The target was a cytidine deaminase from the bacterial candidate phyla, an enzyme of the family that converts cytidine to uridine.

Target sequence: MGFNDKSIILKLKELSQKSYSKYSKFSVSSILITKSGKEYYGVNVENASYSLTICAERNAIFSAVTSGEKDFKRIYVYANSDKLPFPCGGCLQVMSEFVDDDFKIILVSNKEKKEFKFYELFPKRFKL

The site combined helical residues G89, G90, L92, Q93, E120 and L121 with loop stretches around F86 and from F122 to L128. The strand residues E112 and K114 added charge to a surface rich in hydrophobic side chains and accessible backbone. The binder was a 71-residue minibinder that met this site with two helices.

Starting design: DEQLRDFDFNEAVWHGNEAPIAFREFQRAYREFRRSGSARARRRALHFSALTRTHLEQAAEYARRFRRSLQ

This is the structural model for those sequences.
């Protein structure tokens, strides 16, 4: 059973405290909602070799896929910051393997919340 | 707005940096296919040529949106 946005935002803030963000001090959390209504969580896990850093969004997606869930409805991303946590290209590229263009991305900062459809942030999907 | 403009800039850069990496993998796969006729090498060459194309297309789209935001 899903909760309203206020409940999800409180959970996001609590989750962000589990972030491993030693290098940037930039804590990010994510809650992925599947089409079946299940929730999967992620926090960013940084590495000194930045290419090995795994974003909160990818951690949530990988957890869902490991559990056998591949049909996603929306994702919330929270950063403990005044600025919205726009996903990076790596995170969007991973999302593109699983989500359609109407998938919703809800970005939450300490000051604002903004909703996008996937195609607005990732307009040119991979095609063979 | 400024945040979306910065996002478009950063994404243009990221995809622009990914394209040459994919292109080098395409070159390597095609050379292997030429030597061996391997079906695996052929599939990899097709995959990385397509990946190169899509990174370039994505970078161009973000750059176009970025330019529009300054006009």
């Amino acid at each position: 059973m899903g909760f309203n946005d206020k409940s999800i935002i409180l959970k996001l803030k609590e989750l962000s405290q589990k972030s491993y963000s030693k290098y940037s001090k930039f804590s990010v959390s994510s809650i992925l909602i599947t089409k079946s209504g299940k929730e999967y969580y992620g926090v960013n896990v940084e590495n000194a070799s930045y290419s090995l850093t795994i974003c909160a969004e990818r951690n949530a997606i990988f957890s869902a896929v490991t559990s056998g869930e591949k049909d996603f409805k929306r994702i919330y991303v929270y950063a403990n910051s005044d600025k919205l946590p726009f996903p990076c290209g790596g995170c969007l590229q991973v999302m593109s393997e699983f989500v359609d263009d109407d998938f919703k991305i809800i970005l939450v900062s300490n000051k604002e919340k903004k909703e996008f459809k996937f195609y607005e942030l990732f307009p040119k999907r991979f095609k063979l | 707005d400024e945040q979306l403009r910065d996002f478009d800039f950063n994404e243009a850069v990221w995809h622009g940096n990914e394209a040459p990496i994919a292109f080098r993998e395409f070159q390597r796969a095609y050379r292997e296919f030429r030597r061996s006729g391997s079906a695996r090498a052929r599939r990899r060459a097709l995959h990385f040529s397509a990946l190169t194309r899509t990174h370039l297309e994505q970078a161009a789209e973000y750059a176009r949106r970025f330019r529009r935001s300054l006009q």

Every structure and every judgement of binding here came from computation, and none from experiment. All mutations were made in the binder, on the running best, which at first was the starting design.

Round 1 changed Q to K at position 3 and A to F at position 50. Q3, in helix 1, had hydrogen-bonded to target E112 and the L84 backbone, while A50, in helix 2, had rested against target F126 and L128. When the pair was introduced, the predicted complex was weaker. No reliable pose emerged. Phenylalanine may have crowded a space that suited alanine, but the two effects could not be separated.

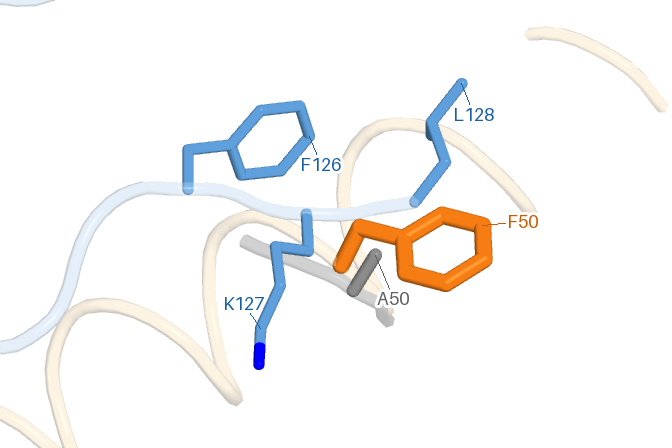
A to F at position 50, overlaid on the earlier pose, with the old side chain gray, the new one orange and target F126, K127 and L128 blue. The close-ups each come from a single predicted structure, whose polar contacts are dashed; the text counts only contacts that most of the models share.

Round 2 combined Q to R at position 3 with E to K at position 61. Q3 had bonded to target L84 and E112, and E61, in helix 2, had lain against target P123 and K124. Predicted binding under these mutations was impaired. The binder could not be placed with confidence. Both changes added positive charge near target lysines, making repulsion a possible cause.

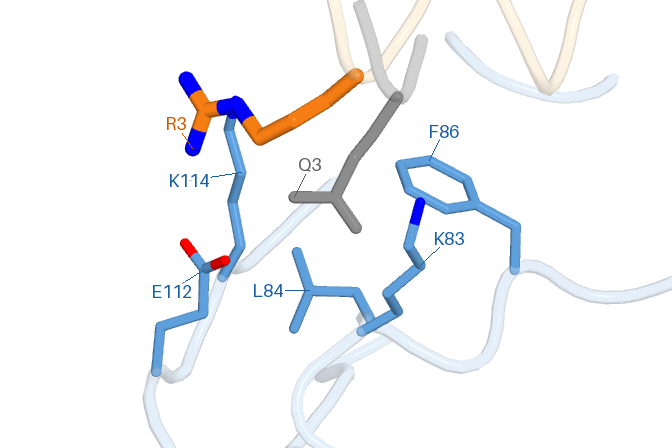
Q to R at position 3, overlaid on the earlier pose, near target L84, E112 and K114.

Round 3 made R to K at position 53 and E to M at position 61, both in helix 2. R53 had hydrogen-bonded to the backbone of target K127, and E61 had touched target P123 and K124. As a variant of the running best, this was a weaker predicted binder. Its placement was uncertain, leaving no contacts to explain the loss.

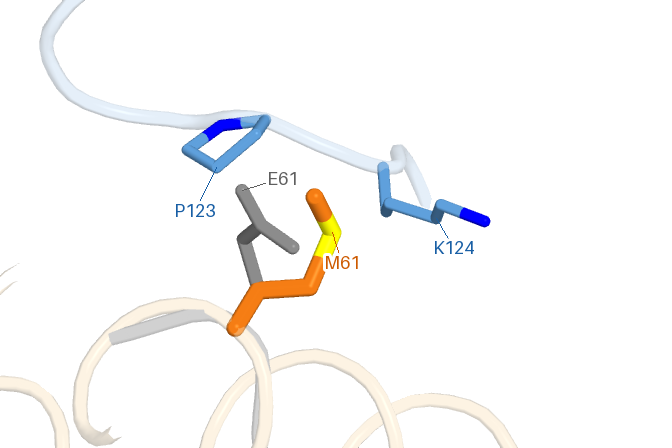
E to M at position 61, beside target P123 and K124.

Round 4 paired Q to R at position 3 with Q to L at position 58. Q3 had bonded to target L84 and E112, while Q58 had leaned on target P123 and K124 and bonded to the latter's backbone. For this pair, the model expected binding to fall. It gave no dependable pose. A leucine side chain cannot form hydrogen bonds, which may have contributed.

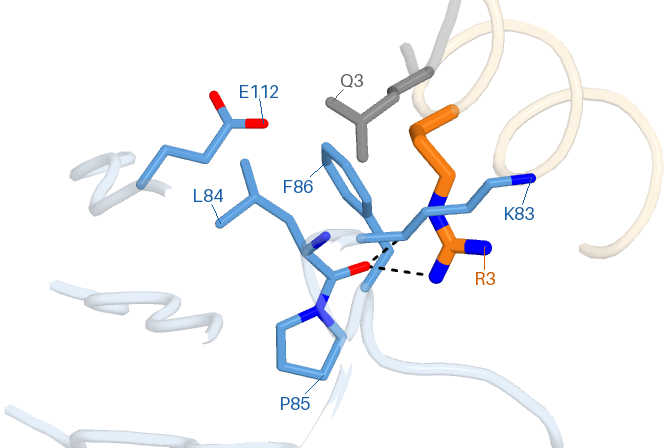
Q to R at position 3, with target K83, L84, F86 and E112.

Round 5 changed F to Y at position 7 and A to I at position 50. F7, in helix 1, had nestled among target F86, L92 and L121, and A50 had met target F126 and L128. With both introduced, the modelled complex was weaker. Its geometry was unresolved. Burying a hydroxyl among hydrophobic residues could have been costly, as could the extra bulk at position 50.

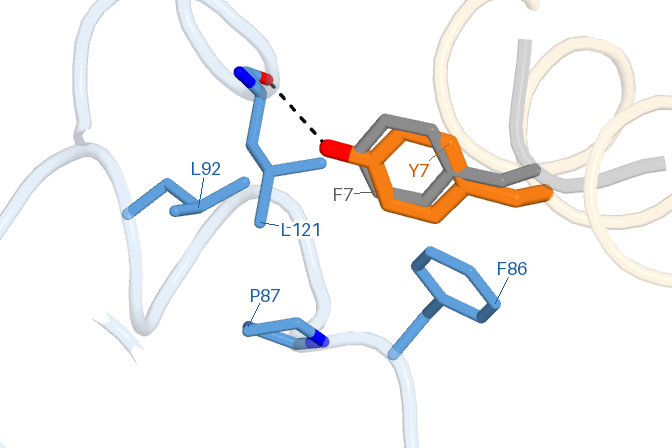
F to Y at position 7, among target F86, P87, L92 and L121.

Round 6 made R to M at position 53 and Q to R at position 58. The old residues had hydrogen-bonded to the target backbone at K127 and K124, respectively. Computed binding under these changes was impaired. There was no trustworthy pose to inspect, though disturbing those bonds might have loosened helix 2 from the target's terminal loop.

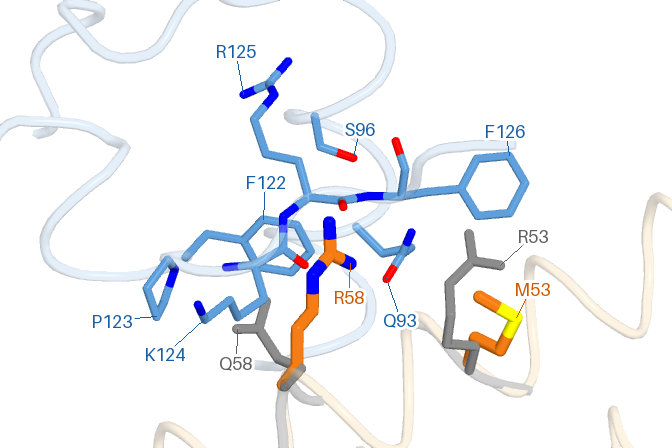
R to M at position 53 and Q to R at position 58, overlaid on the earlier pose, near target F122 to F126.

Round 7 changed E to P at position 11 and E to D at position 57. E11 had hydrogen-bonded to the backbone of target G89, whereas E57 had only grazed target K124. The variant was predicted to be a weaker binder than the running best. No clear binding mode was found. Proline lacks the amide hydrogen that a helix relies on, so it may have distorted helix 1.

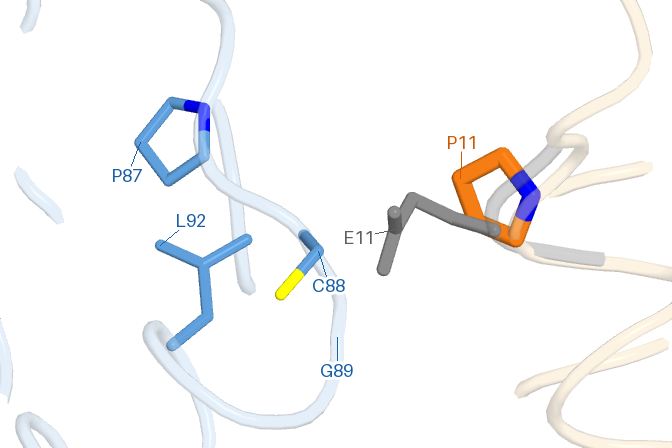
E to P at position 11, overlaid on the earlier pose, near target C88, G89 and L92.

Round 8 made E to M at position 11 and T to Y at position 54. E11 had bonded to target G89, and T54, in helix 2, had touched target F126. For these mutations, the model expected binding to rise sharply, and the variant became the running best.

M11 packed against target G89, L92 and F122. Y54 lay along target K124, R125 and F126 and hydrogen-bonded to the K124 backbone. Binder H47 shifted from target F126 to L128, while binder H15 and A50 lost their packing with target F122 and L128, respectively. A flexible nonpolar chain probably suited the hydrophobic patch better than a carboxylate, and tyrosine could cover more loop than threonine. Neither mutation was tested alone.

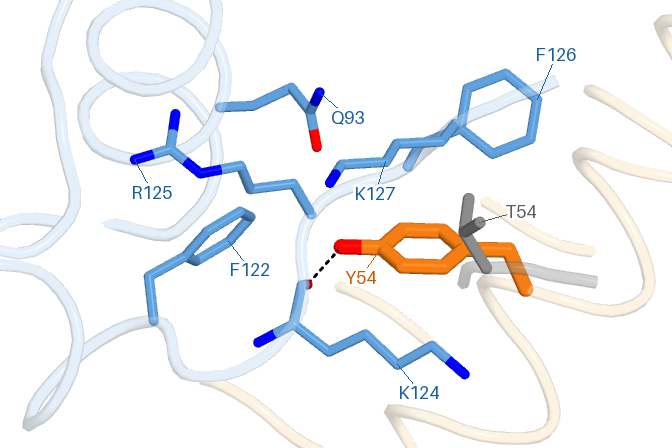
T to Y at position 54, with target K124, R125 and F126.

Round 9, now with M11 and Y54 in the parent, tried Q to R at position 3 and Y to W at position 54. Q3 had engaged target L84 and E112, and Y54 had covered target K124 to F126. When these were introduced, the predicted complex was weaker. R3 formed a salt bridge with target E112, but lost the L84 backbone bond and approached target K114. W54 packed against target F122, R125 and F126 and bonded to the loop backbone, while binder W14 lost contact with target Q93. Like-charge repulsion at position 3 was a plausible cost, although the tryptophan could also have contributed.

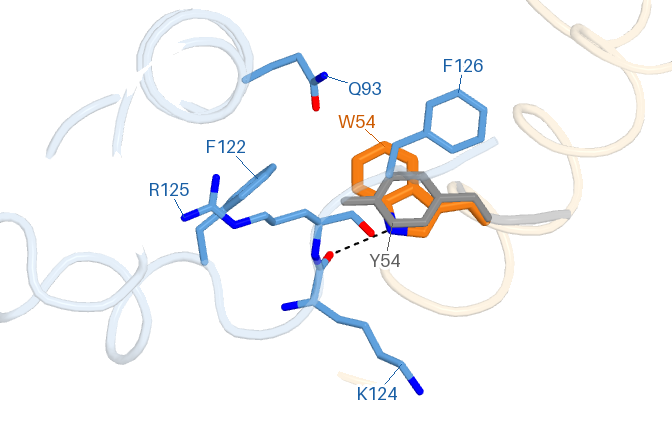
Y to W at position 54, with target F122, K124, R125 and F126.

Round 10 combined Q to R at position 3 with M to L at position 11. Q3 had bonded to target L84 and E112, and M11 had touched target G89, L92 and F122. Predicted binding under this pair was severely impaired. R3 again paired with target E112 close to K114. L11 kept target L92 and F122 but missed G89, and binder H15 regained target F122. Branched leucine perhaps lacked methionine's reach, compounding any penalty from the arginine.

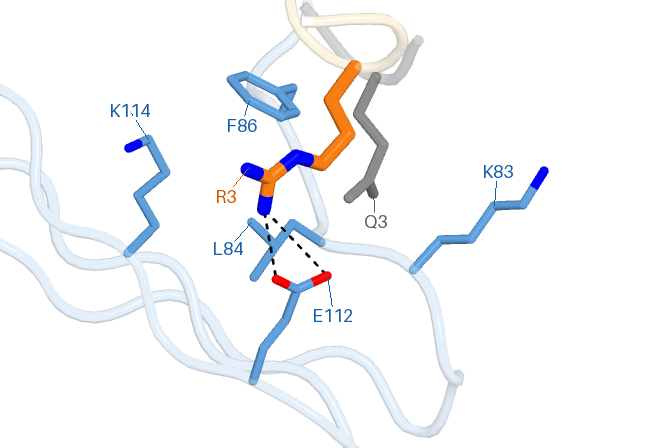
Q to R at position 3, near target L84, F86, E112 and K114.

Round 11 changed M to K at position 11 and L to I at position 51. M11 had occupied the patch around target L92, and L51, in helix 2, had pressed on target F126. As a variant of the running best, this was a far weaker predicted binder. No pose was credible. Placing a charge in a hydrophobic patch seemed the likelier cause, though isoleucine's branching might also have fitted poorly.

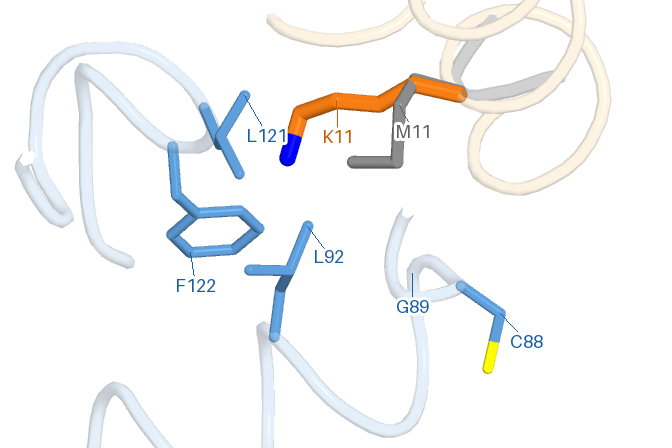
M to K at position 11, overlaid on the earlier pose, near target G89, L92 and F122.

Round 12 made H to D at position 15 and Y to W at position 54. H15, in helix 1, had just brushed target F122, and Y54 had held target K124 to F126. For this combination, the model expected binding to fall steeply. D15 made no lasting contact. W54 spread over target F122 and K124 to F126 without a backbone bond, and binder M11 lost target F122. New contacts from binder H47, Q58 and Y62 did not compensate. Tryptophan reached F122 in both variants that carried it and may have crowded that region, but the aspartate's share was unknown.

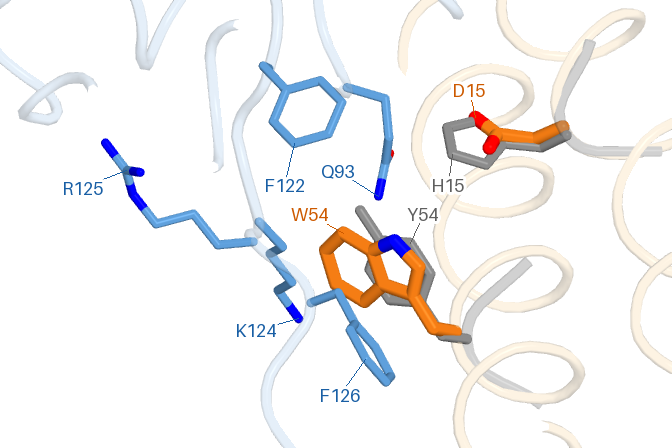
Y to W at position 54 and H to D at position 15, near target Q93, F122 and F126.

Round 13 changed S to G at position 49 and Y to T at position 54. S49, in helix 2, had no stable target partner, while Y54 had lain along target K124 to F126. With these introduced, the computed complex was weaker. G49 stayed out of contact, T54 reached only target F126, and binder H15, H47 and A50 resumed their starting contacts. This supported a role for the tyrosine, although glycine could also have destabilized the helix.

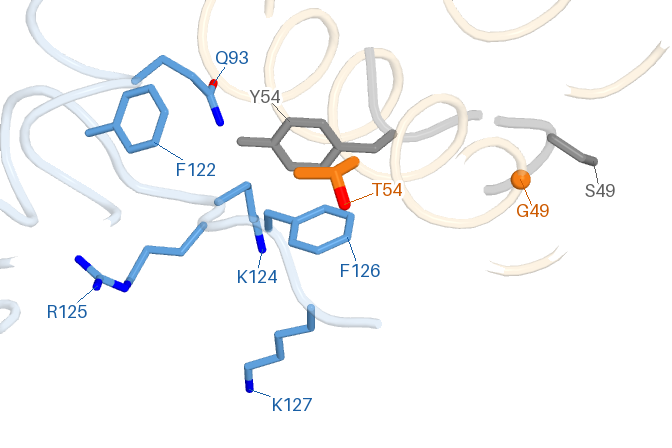
Y to T at position 54 and S to G at position 49, with target K124 to K127.

Round 14 made P to A at position 20 and H to Y at position 47. P20, in helix 1, had stayed clear of the target, and H47, in helix 2, had touched target L128. Predicted binding under these mutations was improved, and both were carried forward in the running best.

Y47 spanned target F126 and L128, while A20 made no steady contact. Binder Y62 regained packing with target P123, and binder R65 its bond to the target E120 backbone. Binder W14 and A50 let go of target Q93 and F126, respectively. The larger ring probably covered the hydrophobic end of the loop better, and removing proline may have steadied helix 1.

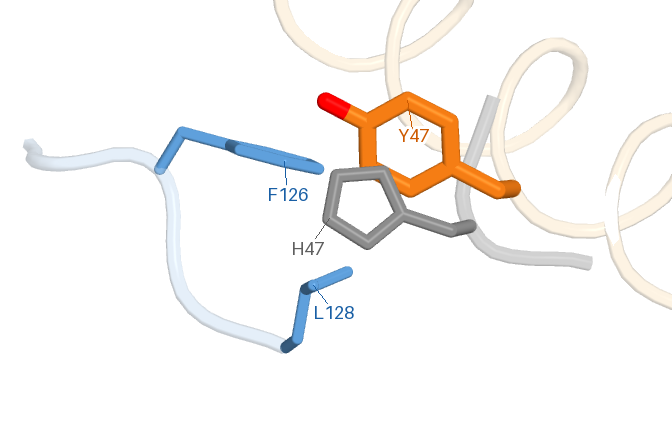
H to Y at position 47, beside target F126 and L128.

Round 15 changed F to Y at position 33, in helix 1, and F to L at position 48, in helix 2. Neither phenylalanine had made a persistent target contact. The variant was a weaker predicted binder than the running best. The new residues also stayed off the target, so contacts did not explain the result.

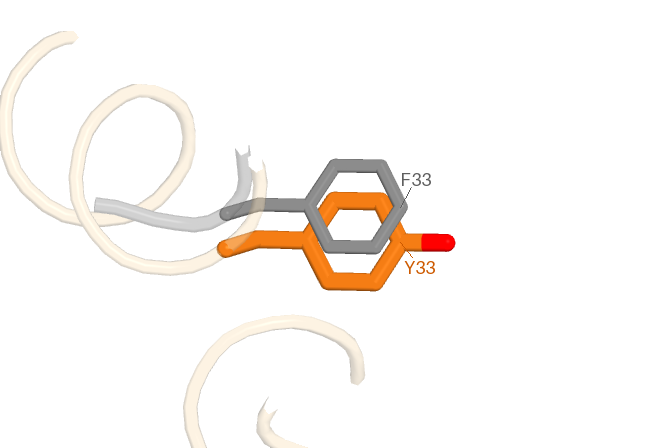
F to Y at position 33, with no target residue near enough to draw.

Round 16 paired D to Y at position 8 with R to L at position 65. D8, in helix 1, had no regular target partner, and R65, in helix 2, had bonded to the backbone of target E120. For this pair, the model expected binding to hold, and the running best was unchanged. Neither new residue engaged the target. Binder Q3 gained packing with target F86, and binder Y62 lost it with target P123. The R65 bond therefore looked dispensable, unless another change had offset its loss.

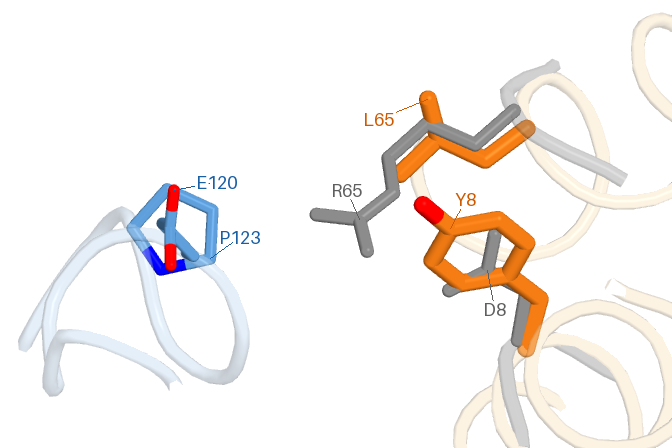
R to L at position 65 and D to Y at position 8, with target E120 and P123.

Round 17 made N to E at position 17 and Y to H at position 47. N17, in helix 1, had made no steady target contact, while Y47 had bridged target F126 and L128. When these were introduced, the modelled complex was weaker. E17 found no partner, and H47 kept only target L128. Binder W14 and A50 recovered target Q93 and F126, but binder Y62 lost target P123. This partly reversed round 14 and pointed toward Y47 as useful, without isolating it.

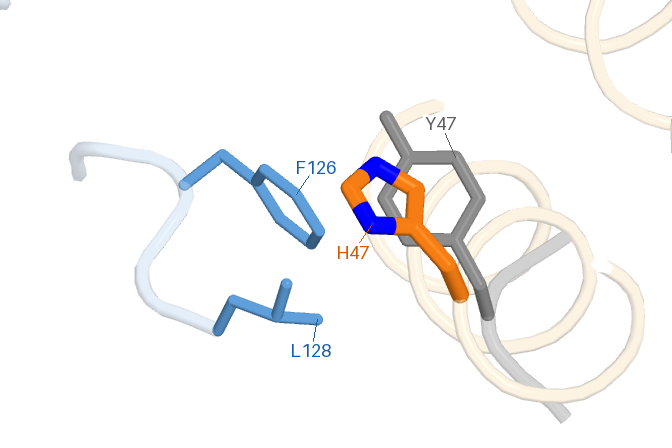
Y to H at position 47, beside target F126 and L128.

Round 18 changed Y to R at position 54 and Y to R at position 62. Y54 had covered target K124 to F126, and Y62 had packed against target P123 and bonded to the target L121 backbone. Predicted binding under these mutations was greatly impaired. The model could not settle on a pose. Losing both rings while adding positive charge near target K124 and R125 offered a likely explanation.

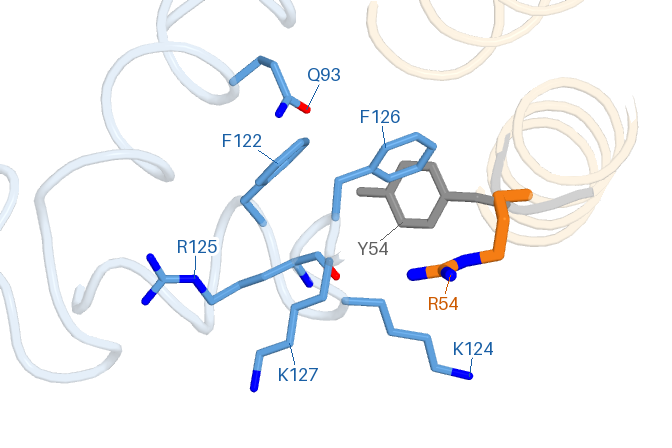
Y to R at position 54, near target K124, R125, F126 and K127.

The best design overall came from round 14 and carried E to M at position 11, P to A at position 20, H to Y at position 47 and T to Y at position 54. It was predicted to bind far better than the start, with a confidently modelled interface.

Final design: DEQLRDFDFNMAVWHGNEAAIAFREFQRAYREFRRSGSARARRRALYFSALTRYHLEQAAEYARRFRRSLQ

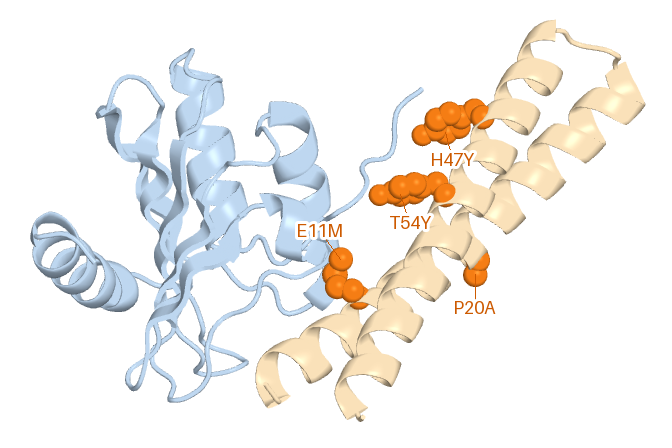
The whole final complex, with the target pale blue, the binder pale orange and side chains that differ from the start as orange spheres.

The predictions favored hydrophobic packing supported by hydrogen bonds to the target backbone. On binder helix 1, this meant L4 and F7 against target F86, W14 over target G89 and G90, and a long, unbranched nonpolar chain at position 11 reaching target G89, L92 and F122. Neutral Q3 bonded to target L84 and E112, while binder D1 paired with target K114. On helix 2, they favored tyrosines at positions 47 and 54, flanking L51 around target F126, with binder Y62 meeting target L121 and P123.

Because mutations came in pairs, the things to avoid remained inferences. The predictions disfavored variants with positive charge at binder positions 3, 54, 58, 61 or 62, with charge, proline or leucine at 11, with added bulk at 50, or with tryptophan or threonine at 54.